# Editing a nanobody against toxin HigB-1

Target, the bacterial toxin HigB-1: MRFVIVSKKSLALYTELKGAERYPPGIVDAFFDAIAMIDAIQDDKELLAFRGYHFEKLKGKLKAFHSLRLNKQYRLLVKLLEDGEGKYFEIADIDDYH

Starting nanobody (VHH), numbered sequentially like the target: QVQLVESGGGSVQAGGSLRLSCAASGSISSFIKLAWFRQAPGKGREGVAVIAASANYADAVKGRFTISQDNAKNTLYLQMNSLKPEDTAMYYCAAGDVYYPHSDPFDLSHFDYWGQGTQVTVSS

Co-folded model of the target and the binder:
Amino acid sequence: MRFVIVSKKSLALYTELKGAERYPPGIVDAFFDAIAMIDAIQDDKELLAFRGYHFEKLKGKLKAFHSLRLNKQYRLLVKLLEDGEGKYFEIADIDDYH
Amino acid sequence: QVQLVESGGGSVQAGGSLRLSCAASGSISSFIKLAWFRQAPGKGREGVAVIAASANYADAVKGRFTISQDNAKNTLYLQMNSLKPEDTAMYYCAAGDVYYPHSDPFDLSHFDYWGQGTQVTVSS
């Protein structure tokens, strides 16, 4: 599916691998793997088959977001939006949810 | 409301240098990307340079022009060296809130905010 990036931190990490040192081992790899999966799928419901992501719409203050879990502590925040070409993802921040 | 205002345009002989500035009403560090575009008389607006996590340049200006931002001065710059008559154009500052990873970095429709322009004229 199409995606865009709206976080400066995620952009720097995605394009330049900048800021990787702030995360524990494996989180940066999981971040790239999650974005590669988003790029490869044809529909957002396909993420539900990948149980490790726990793809879900959030509630409360974060109700505009969905998340993909990167591990027990970190998740990737995304928005699922639609325009004239169909559904796409907005890639936001890596969030510490513990 | 975001406002962008260019300055530093003028007339210069071929081989000369100019530095363009773009001031913003809000913080330039809040934008996902910043850019310079130009439009010569009778031509369409074209990309010159874009800065996001890294800089991208149009082929015609590579090695001669440098895009940079100074967050402390809240200003975007375009340093233009070795100027040619073909660089004669109205130069525009632009900013965007979204990065499109699989598209032309110079796509005009992907920039949300535009300045009024500053004229650069390069005489032979």

All structures and binding outcomes here are computer predictions, not measurements.

## Mutant 1: Asp97Asn + Tyr99Arg

Following Asp97Asn + Tyr99Arg, the binder is predicted to bind far less tightly than the starting design, which remains the current lead. Both positions lie in CDR3. Asp97 only grazes target Val6, whereas Tyr99 forms a backbone-to-backbone hydrogen bond with target Ile5 and lies against Ile5, Leu11 and Thr15. The mutant cannot be placed reliably on the target. Arginine's charge may suit that largely nonpolar patch poorly, though the edits are not separated.

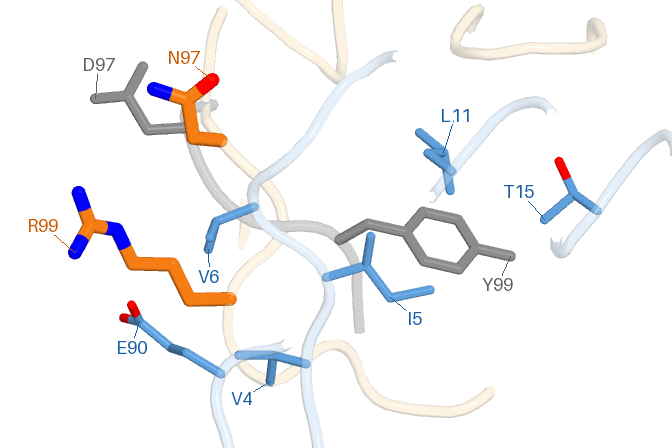
Asp97Asn + Tyr99Arg overlaid on the earlier pose, with old side chains gray, new ones orange and target residues, including Ile5, Val6, Leu11 and Thr15, blue. Dashes in these pictures mark polar contacts in a single prediction; the discussion ignores those that don't recur across predictions.

## Mutant 2: Tyr99Leu

Predicted binding with Tyr99Leu worsens sharply, and the lead stays. No dependable complex emerges. Leucine is hydrophobic and retains the backbone groups that bond with target Ile5, so the likely deficit is the broad aromatic ring that spans Ile5, Leu11 and Thr15.

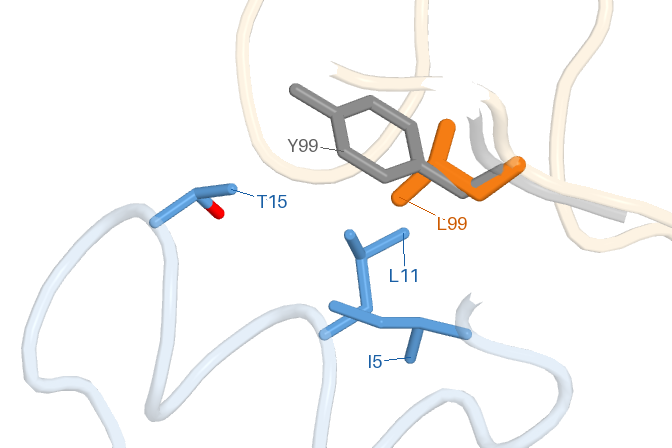
Tyr99Leu overlaid on the earlier pose, beside target Ile5, Leu11 and Thr15.

## Mutant 3: Ser54Asn + Tyr99Ala

The binder is modified through Ser54Asn + Tyr99Ala, and its predicted affinity falls steeply. In the lead, CDR2's Ser54 hydrogen-bonds to target Glu16; the mutant's pose is too uncertain to show whether asparagine does too. Cutting the ring at 99 to a methyl group could explain the loss by itself. Neither edit is kept.

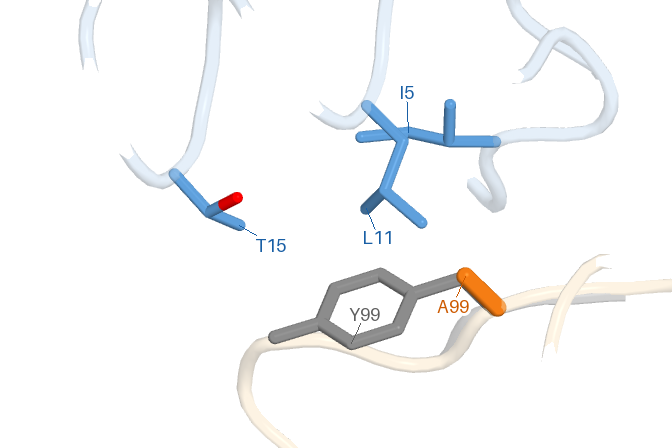
Tyr99Ala overlaid on the earlier pose, beside target Ile5, Leu11 and Thr15.

## Mutant 4: Ala53Val

Relative to the current lead, Ala53Val makes the predicted interaction neither stronger nor weaker. Alanine at this CDR2 position meets target Leu11, and valine also reaches Ala12 and Glu16 on the helix. There seems to be room for the extra bulk but little reward, so Ala53 stays.

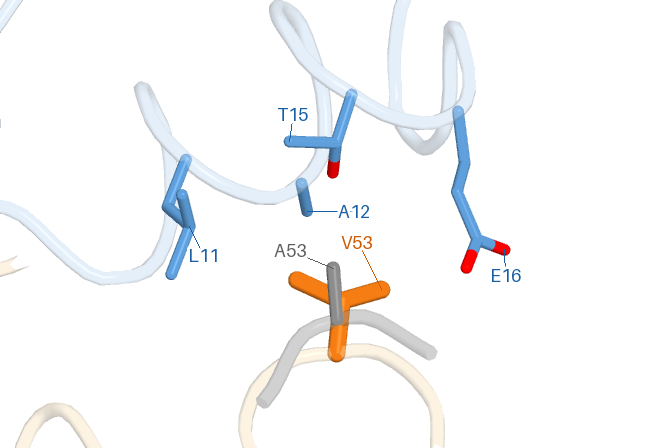
Ala53Val beside target Leu11, Ala12, Thr15 and Glu16.

## Mutant 5: Phe31Gln

Following Phe31Gln, the binder is expected to bind less tightly, and the edit is dropped. Both side chains at this CDR1 position merely brush target Lys8, so the contacts do not explain the decline.

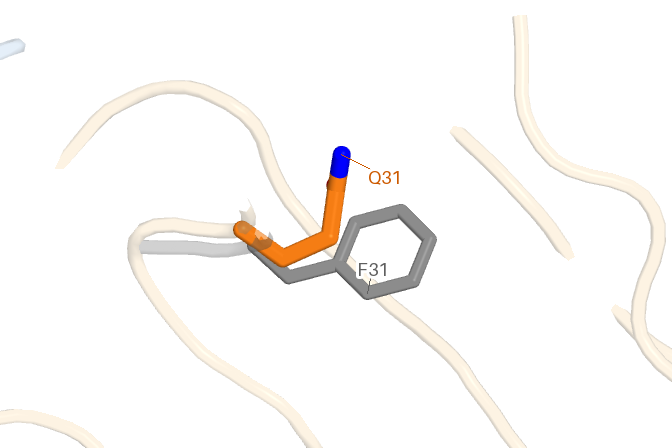
Phe31Gln, with no target residue near enough to be drawn.

## Mutant 6: Ile32Leu

Computed binding with Ile32Leu worsens. In CDR1, Ile32 rests against target Val6, Ser7 and Lys8, where a loop leads into the helix. Leucine keeps those contacts and adds Leu11, while binder Ala53 gains target Glu16. Since no contact is lost, the difference may lie in how well isoleucine's branching fits. Ile32 stays.

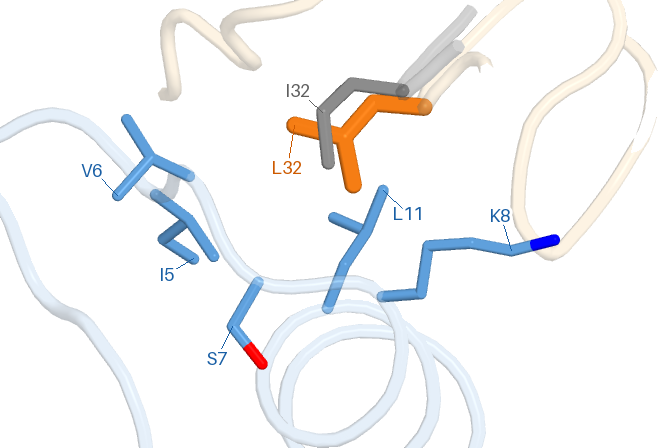
Ile32Leu beside target Ile5, Val6, Ser7, Lys8 and Leu11.

## Mutant 7: Tyr99Ile + Pro101Val

With Tyr99Ile + Pro101Val, the binder's predicted affinity falls a long way, and the lead is unchanged. In the lead, Pro101 of CDR3 sits against target Phe3; the mutant has no trustworthy pose. Losing proline may loosen the loop, but position 99 also loses its ring, so the blame cannot be divided.

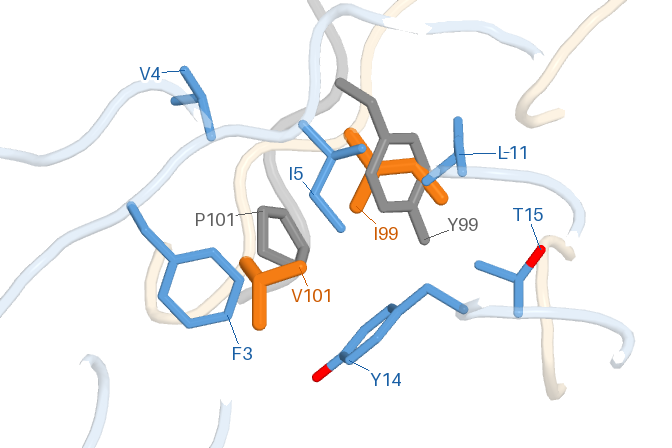
Tyr99Ile + Pro101Val near target Phe3, Val4, Ile5, Leu11, Tyr14 and Thr15.

## Mutant 8: Tyr100Phe

Relative to the current lead, Tyr100Phe makes the predicted interaction much weaker, and it is discarded. Tyr100 in CDR3 leans on Val4 in the target's strand. Removing just its hydroxyl leaves the binder without a reliable placement. That group appears to matter, although the contact with Val4 does not reveal why.

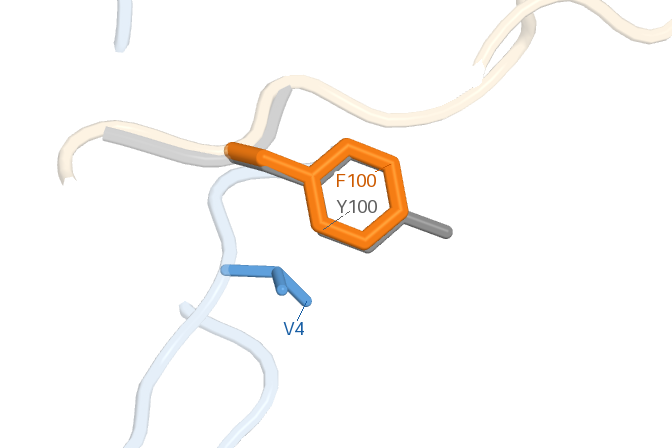
Tyr100Phe beside target Val4.

## Mutant 9: Phe31His + Tyr99Asn

Following Phe31His + Tyr99Asn, the binder is predicted to bind far less tightly, and neither edit is kept. No convincing pose is found. Small, polar asparagine probably cannot cover target Ile5 and Leu11 as tyrosine does, and histidine's effect near target Lys8 cannot be read separately.

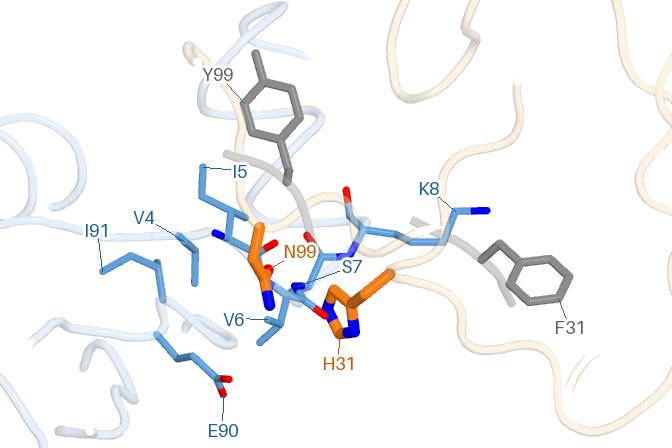
Phe31His + Tyr99Asn overlaid on the earlier pose, near target residues including Ile5, Val6, Ser7 and Lys8.

## Mutant 10: Tyr100Ser

Modelled binding with Tyr100Ser worsens greatly, and the pose is again uncertain. Serine offers a hydroxyl but lacks the ring that meets target Val4. Taken with the phenylalanine result, this suggests that the position needs both the ring and the hydroxyl at its tip. Tyr100 stays.

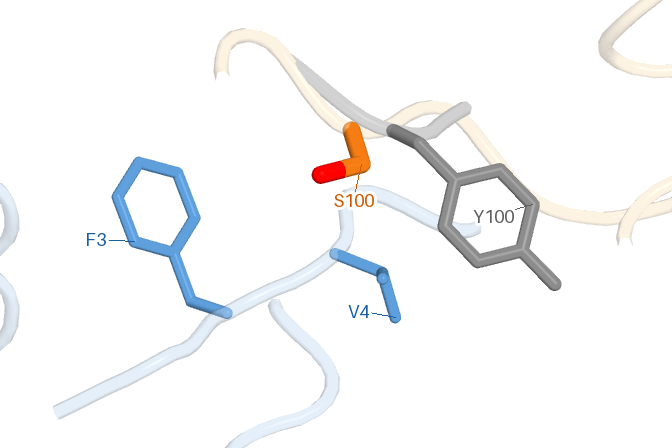
Tyr100Ser near target Phe3 and Val4.

## Mutant 11: Ile32Val

Ile32Val modifies the binder, and its predicted affinity falls sharply. Shorter by one carbon, valine still meets target Val6 but loses Ser7 and Lys8, which probably accounts for the drop. Binder Ala53 gains contact with target Glu16, and binder Ser54's hydrogen bond to Glu16 becomes a backbone one. The lead is unchanged.

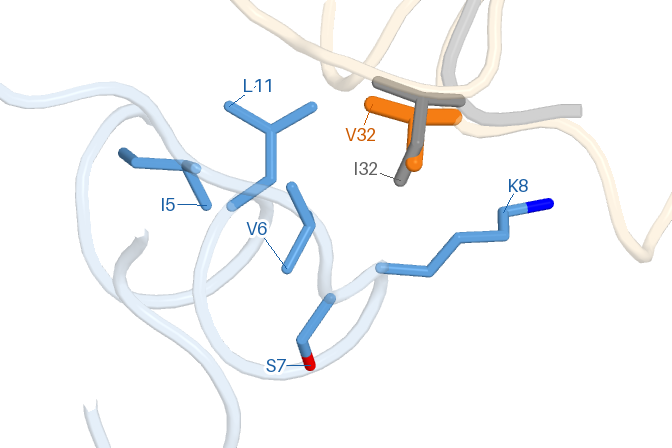
Ile32Val near target Ile5, Val6, Ser7, Lys8 and Leu11.

## Mutant 12: Val98Tyr

Relative to the current lead, Val98Tyr leaves the predicted interaction about as strong. Both side chains at this CDR3 position lie against target Val4 and Val6, and binder His102 gains a hydrogen bond to target Asp39. The site appears to accept a large residue without benefiting from size alone. Val98 stays.

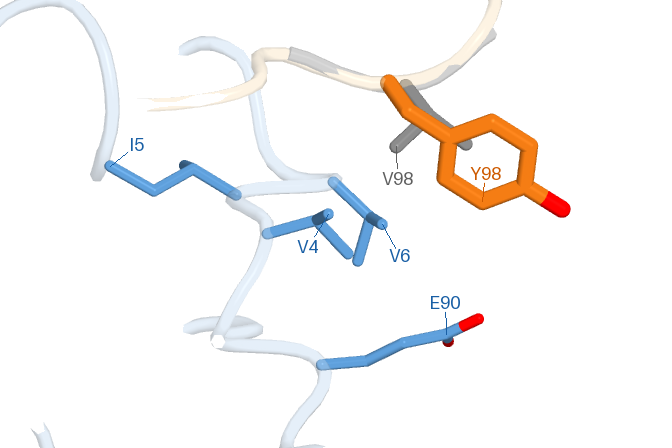
Val98Tyr beside target Val4, Ile5, Val6 and Glu90.

## Mutant 13: Ile32Met + Tyr99Arg

Following Ile32Met + Tyr99Arg, the binder is expected to bind much less tightly, and both edits are dropped. No dependable pose remains. Flexible methionine may fit target Val6, Ser7 and Lys8 less snugly than isoleucine, but arginine at 99 also features in mutant 1 and could be the whole cause.

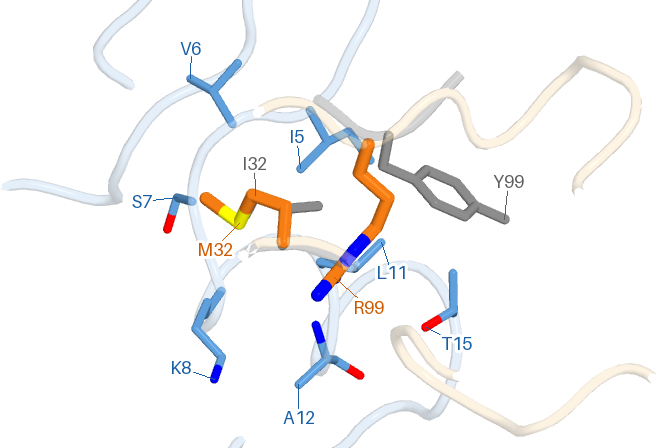
Ile32Met + Tyr99Arg overlaid on the earlier pose, near target residues including Ile5, Val6, Lys8, Leu11 and Thr15.

## Mutant 14: Tyr99Trp

Predicted binding with Tyr99Trp improves, and this mutant becomes the current lead. Tryptophan preserves the backbone hydrogen bond to target Ile5 and the contacts with Ile5, Leu11 and Thr15, and it extends to Tyr14. Its larger ring system plausibly covers more of the patch between strand and helix. This fits the poor results for every mutant with a nonaromatic residue here.

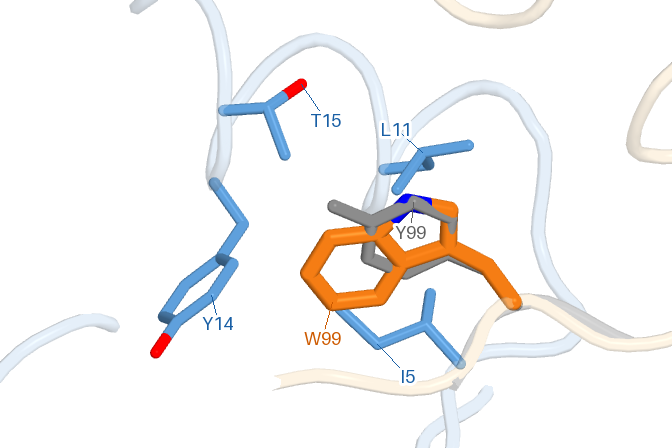
Tyr99Trp beside target Ile5, Leu11, Tyr14 and Thr15.

## Mutant 15: Ile32Val

Ile32Val is now applied to the Trp99 lead, and predicted affinity falls. In this background Ile32 reaches target Val6, Ser7, Lys8 and Leu11, while valine retains only Val6. The penalty is milder than before, but valine still seems too short, and Ile32 stays.

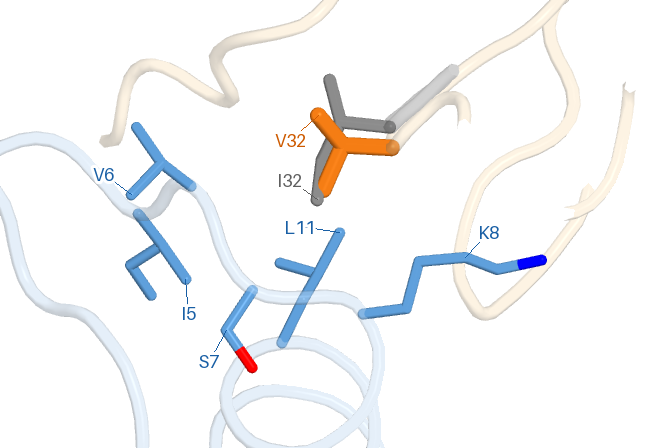
Ile32Val near target Ile5, Val6, Ser7, Lys8 and Leu11.

## Mutant 16: Ser54Ala + Asp97Tyr

Relative to the current lead, Ser54Ala + Asp97Tyr makes the predicted interaction stronger, and both edits carry forward. Ala54 gives up serine's hydrogen bond to target Glu16 but stays against that residue. Tyr97 lightly touches target Ile5 as well as Val6, and binder Ile32 trades target Ser7 and Lys8 for Ile5. The hydrogen bond seems dispensable, and removing aspartate's charge near a nonpolar stretch may help, but neither edit is isolated.

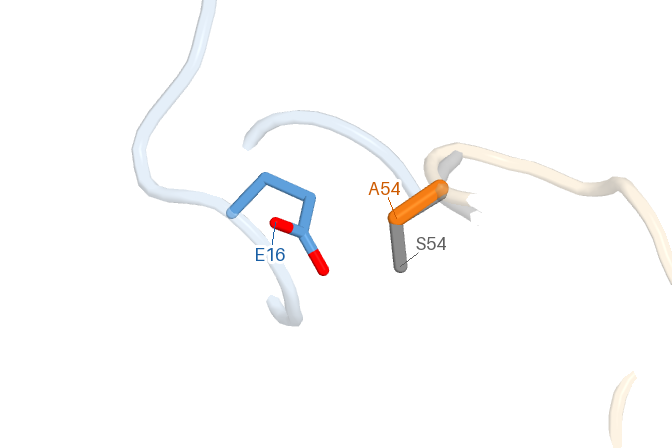
Ser54Ala beside target Glu16.

## Mutant 17: Ser29Phe + Tyr97Ser

Following Ser29Phe + Tyr97Ser, the binder is predicted to bind about as tightly as the current lead, which stays. Position 29 in CDR1 hydrogen-bonds to target Lys8 through its backbone, and phenylalanine preserves that bond. Ser97 loses the faint contact with target Ile5 and still skims Val6. Unless the edits offset each other, the ring at 97 contributes little.

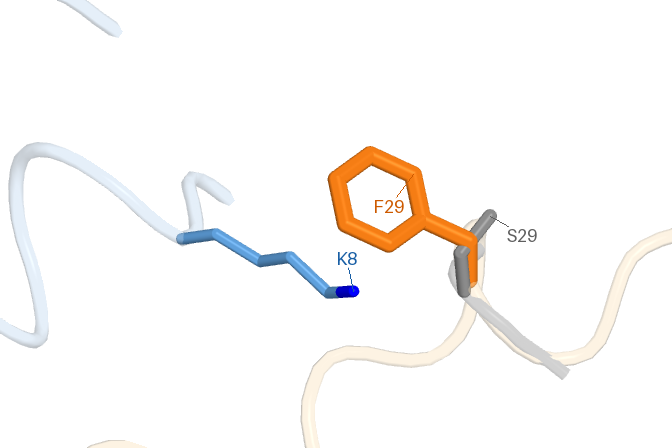
Ser29Phe beside target Lys8.

## Mutant 18: Ser29Glu + Val98Lys

Computed binding with Ser29Glu + Val98Lys improves, giving a new lead with both edits. Lys98 keeps valine's contact with target Val4 and adds a hydrogen bond to Tyr88 and a salt bridge with Glu90. Glu29 retains the backbone bond to target Lys8. Binder Ile32 returns from target Ile5 to Ser7 and Lys8, and binder Ala53 loses a backbone hydrogen bond to target Lys18.

Lysine suits its site chemically, with a nonpolar stem for Val4 and a charged tip for Glu90. That is a plausible source of the gain, but glutamate's negative charge near Lys8 may also contribute, and neither edit is tried alone.

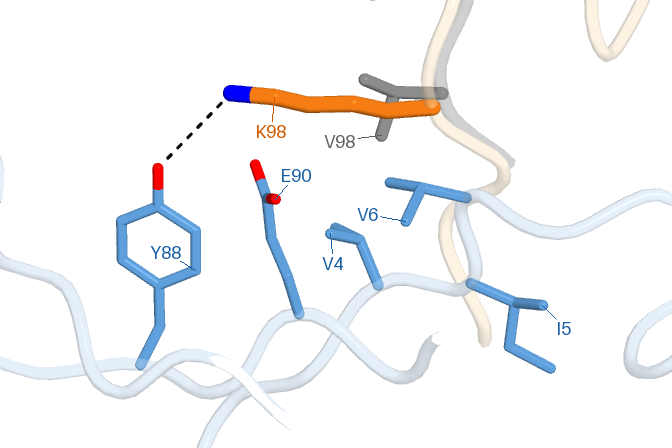
Val98Lys beside target Val4, Ile5, Val6, Tyr88 and Glu90.

## Mutant 19: Glu29Lys + Phe31Leu

The binder is altered through Glu29Lys + Phe31Leu, and its predicted affinity falls steeply, so the lead stays. The complex cannot be modelled with confidence. Lysine at 29 may repel target Lys8, whereas serine, phenylalanine and glutamate all allow the backbone bond. However, replacing Phe31 is also unfavorable in mutant 5, so either edit could be responsible.

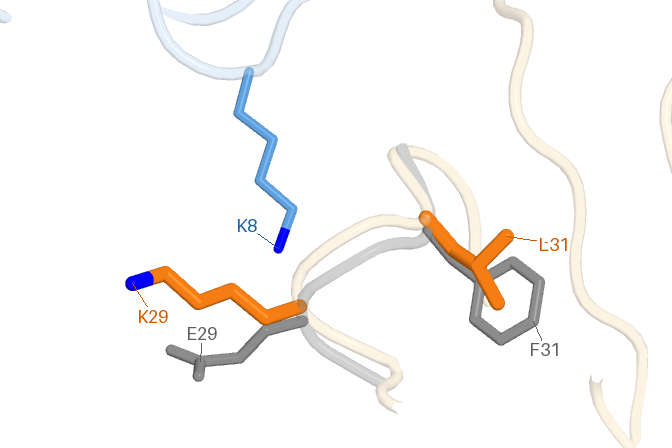
Glu29Lys + Phe31Leu overlaid on the earlier pose, near target Lys8.

## The final design

The best design overall is mutant 18, which carries Ser29Glu + Ser54Ala + Asp97Tyr + Val98Lys + Tyr99Trp. It is predicted to bind far better than the starting nanobody, with a confidently modelled interface.

Final sequence: QVQLVESGGGSVQAGGSLRLSCAASGSIESFIKLAWFRQAPGKGREGVAVIAAAANYADAVKGRFTISQDNAKNTLYLQMNSLKPEDTAMYYCAAGYKWYPHSDPFDLSHFDYWGQGTQVTVSS

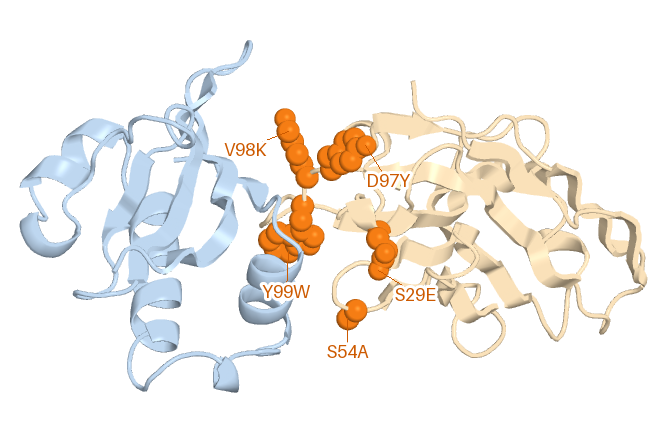
The whole final complex, with the target pale blue, the binder pale orange and side chains that differ from the start as orange spheres.

## What HigB-1 wants from a binder

The predictions favor a CDR3 that runs along the target's Phe3 to Ile5 strand, with a backbone hydrogen bond from binder position 99 to Ile5. That position needs a large aromatic side chain, preferably tryptophan, to cover target Ile5, Leu11, Tyr14 and Thr15. Position 100 favors tyrosine against target Val4, and position 98 suits a long, positively charged residue that reaches target Tyr88 and Glu90. The final design also sets Pro101 against target Phe3 and hydrogen-bonds His102 to target Asp39, though neither is varied alone.

In CDR1, the predictions favor isoleucine at 32, against target Val6, Ser7, Lys8 and Leu11, along with phenylalanine at 31 and a backbone bond from 29 to target Lys8. In CDR2, alanines at 53 and 54 suffice against the target helix. Extra contacts alone bring no predicted gain at 32 or 53.

The predictions argue against nonaromatic residues at 99, trimming either the ring or the hydroxyl at 100, shortening or reshaping Ile32, and replacing Phe31. More tentatively, they disfavor a positive charge at 29, beside target Lys8.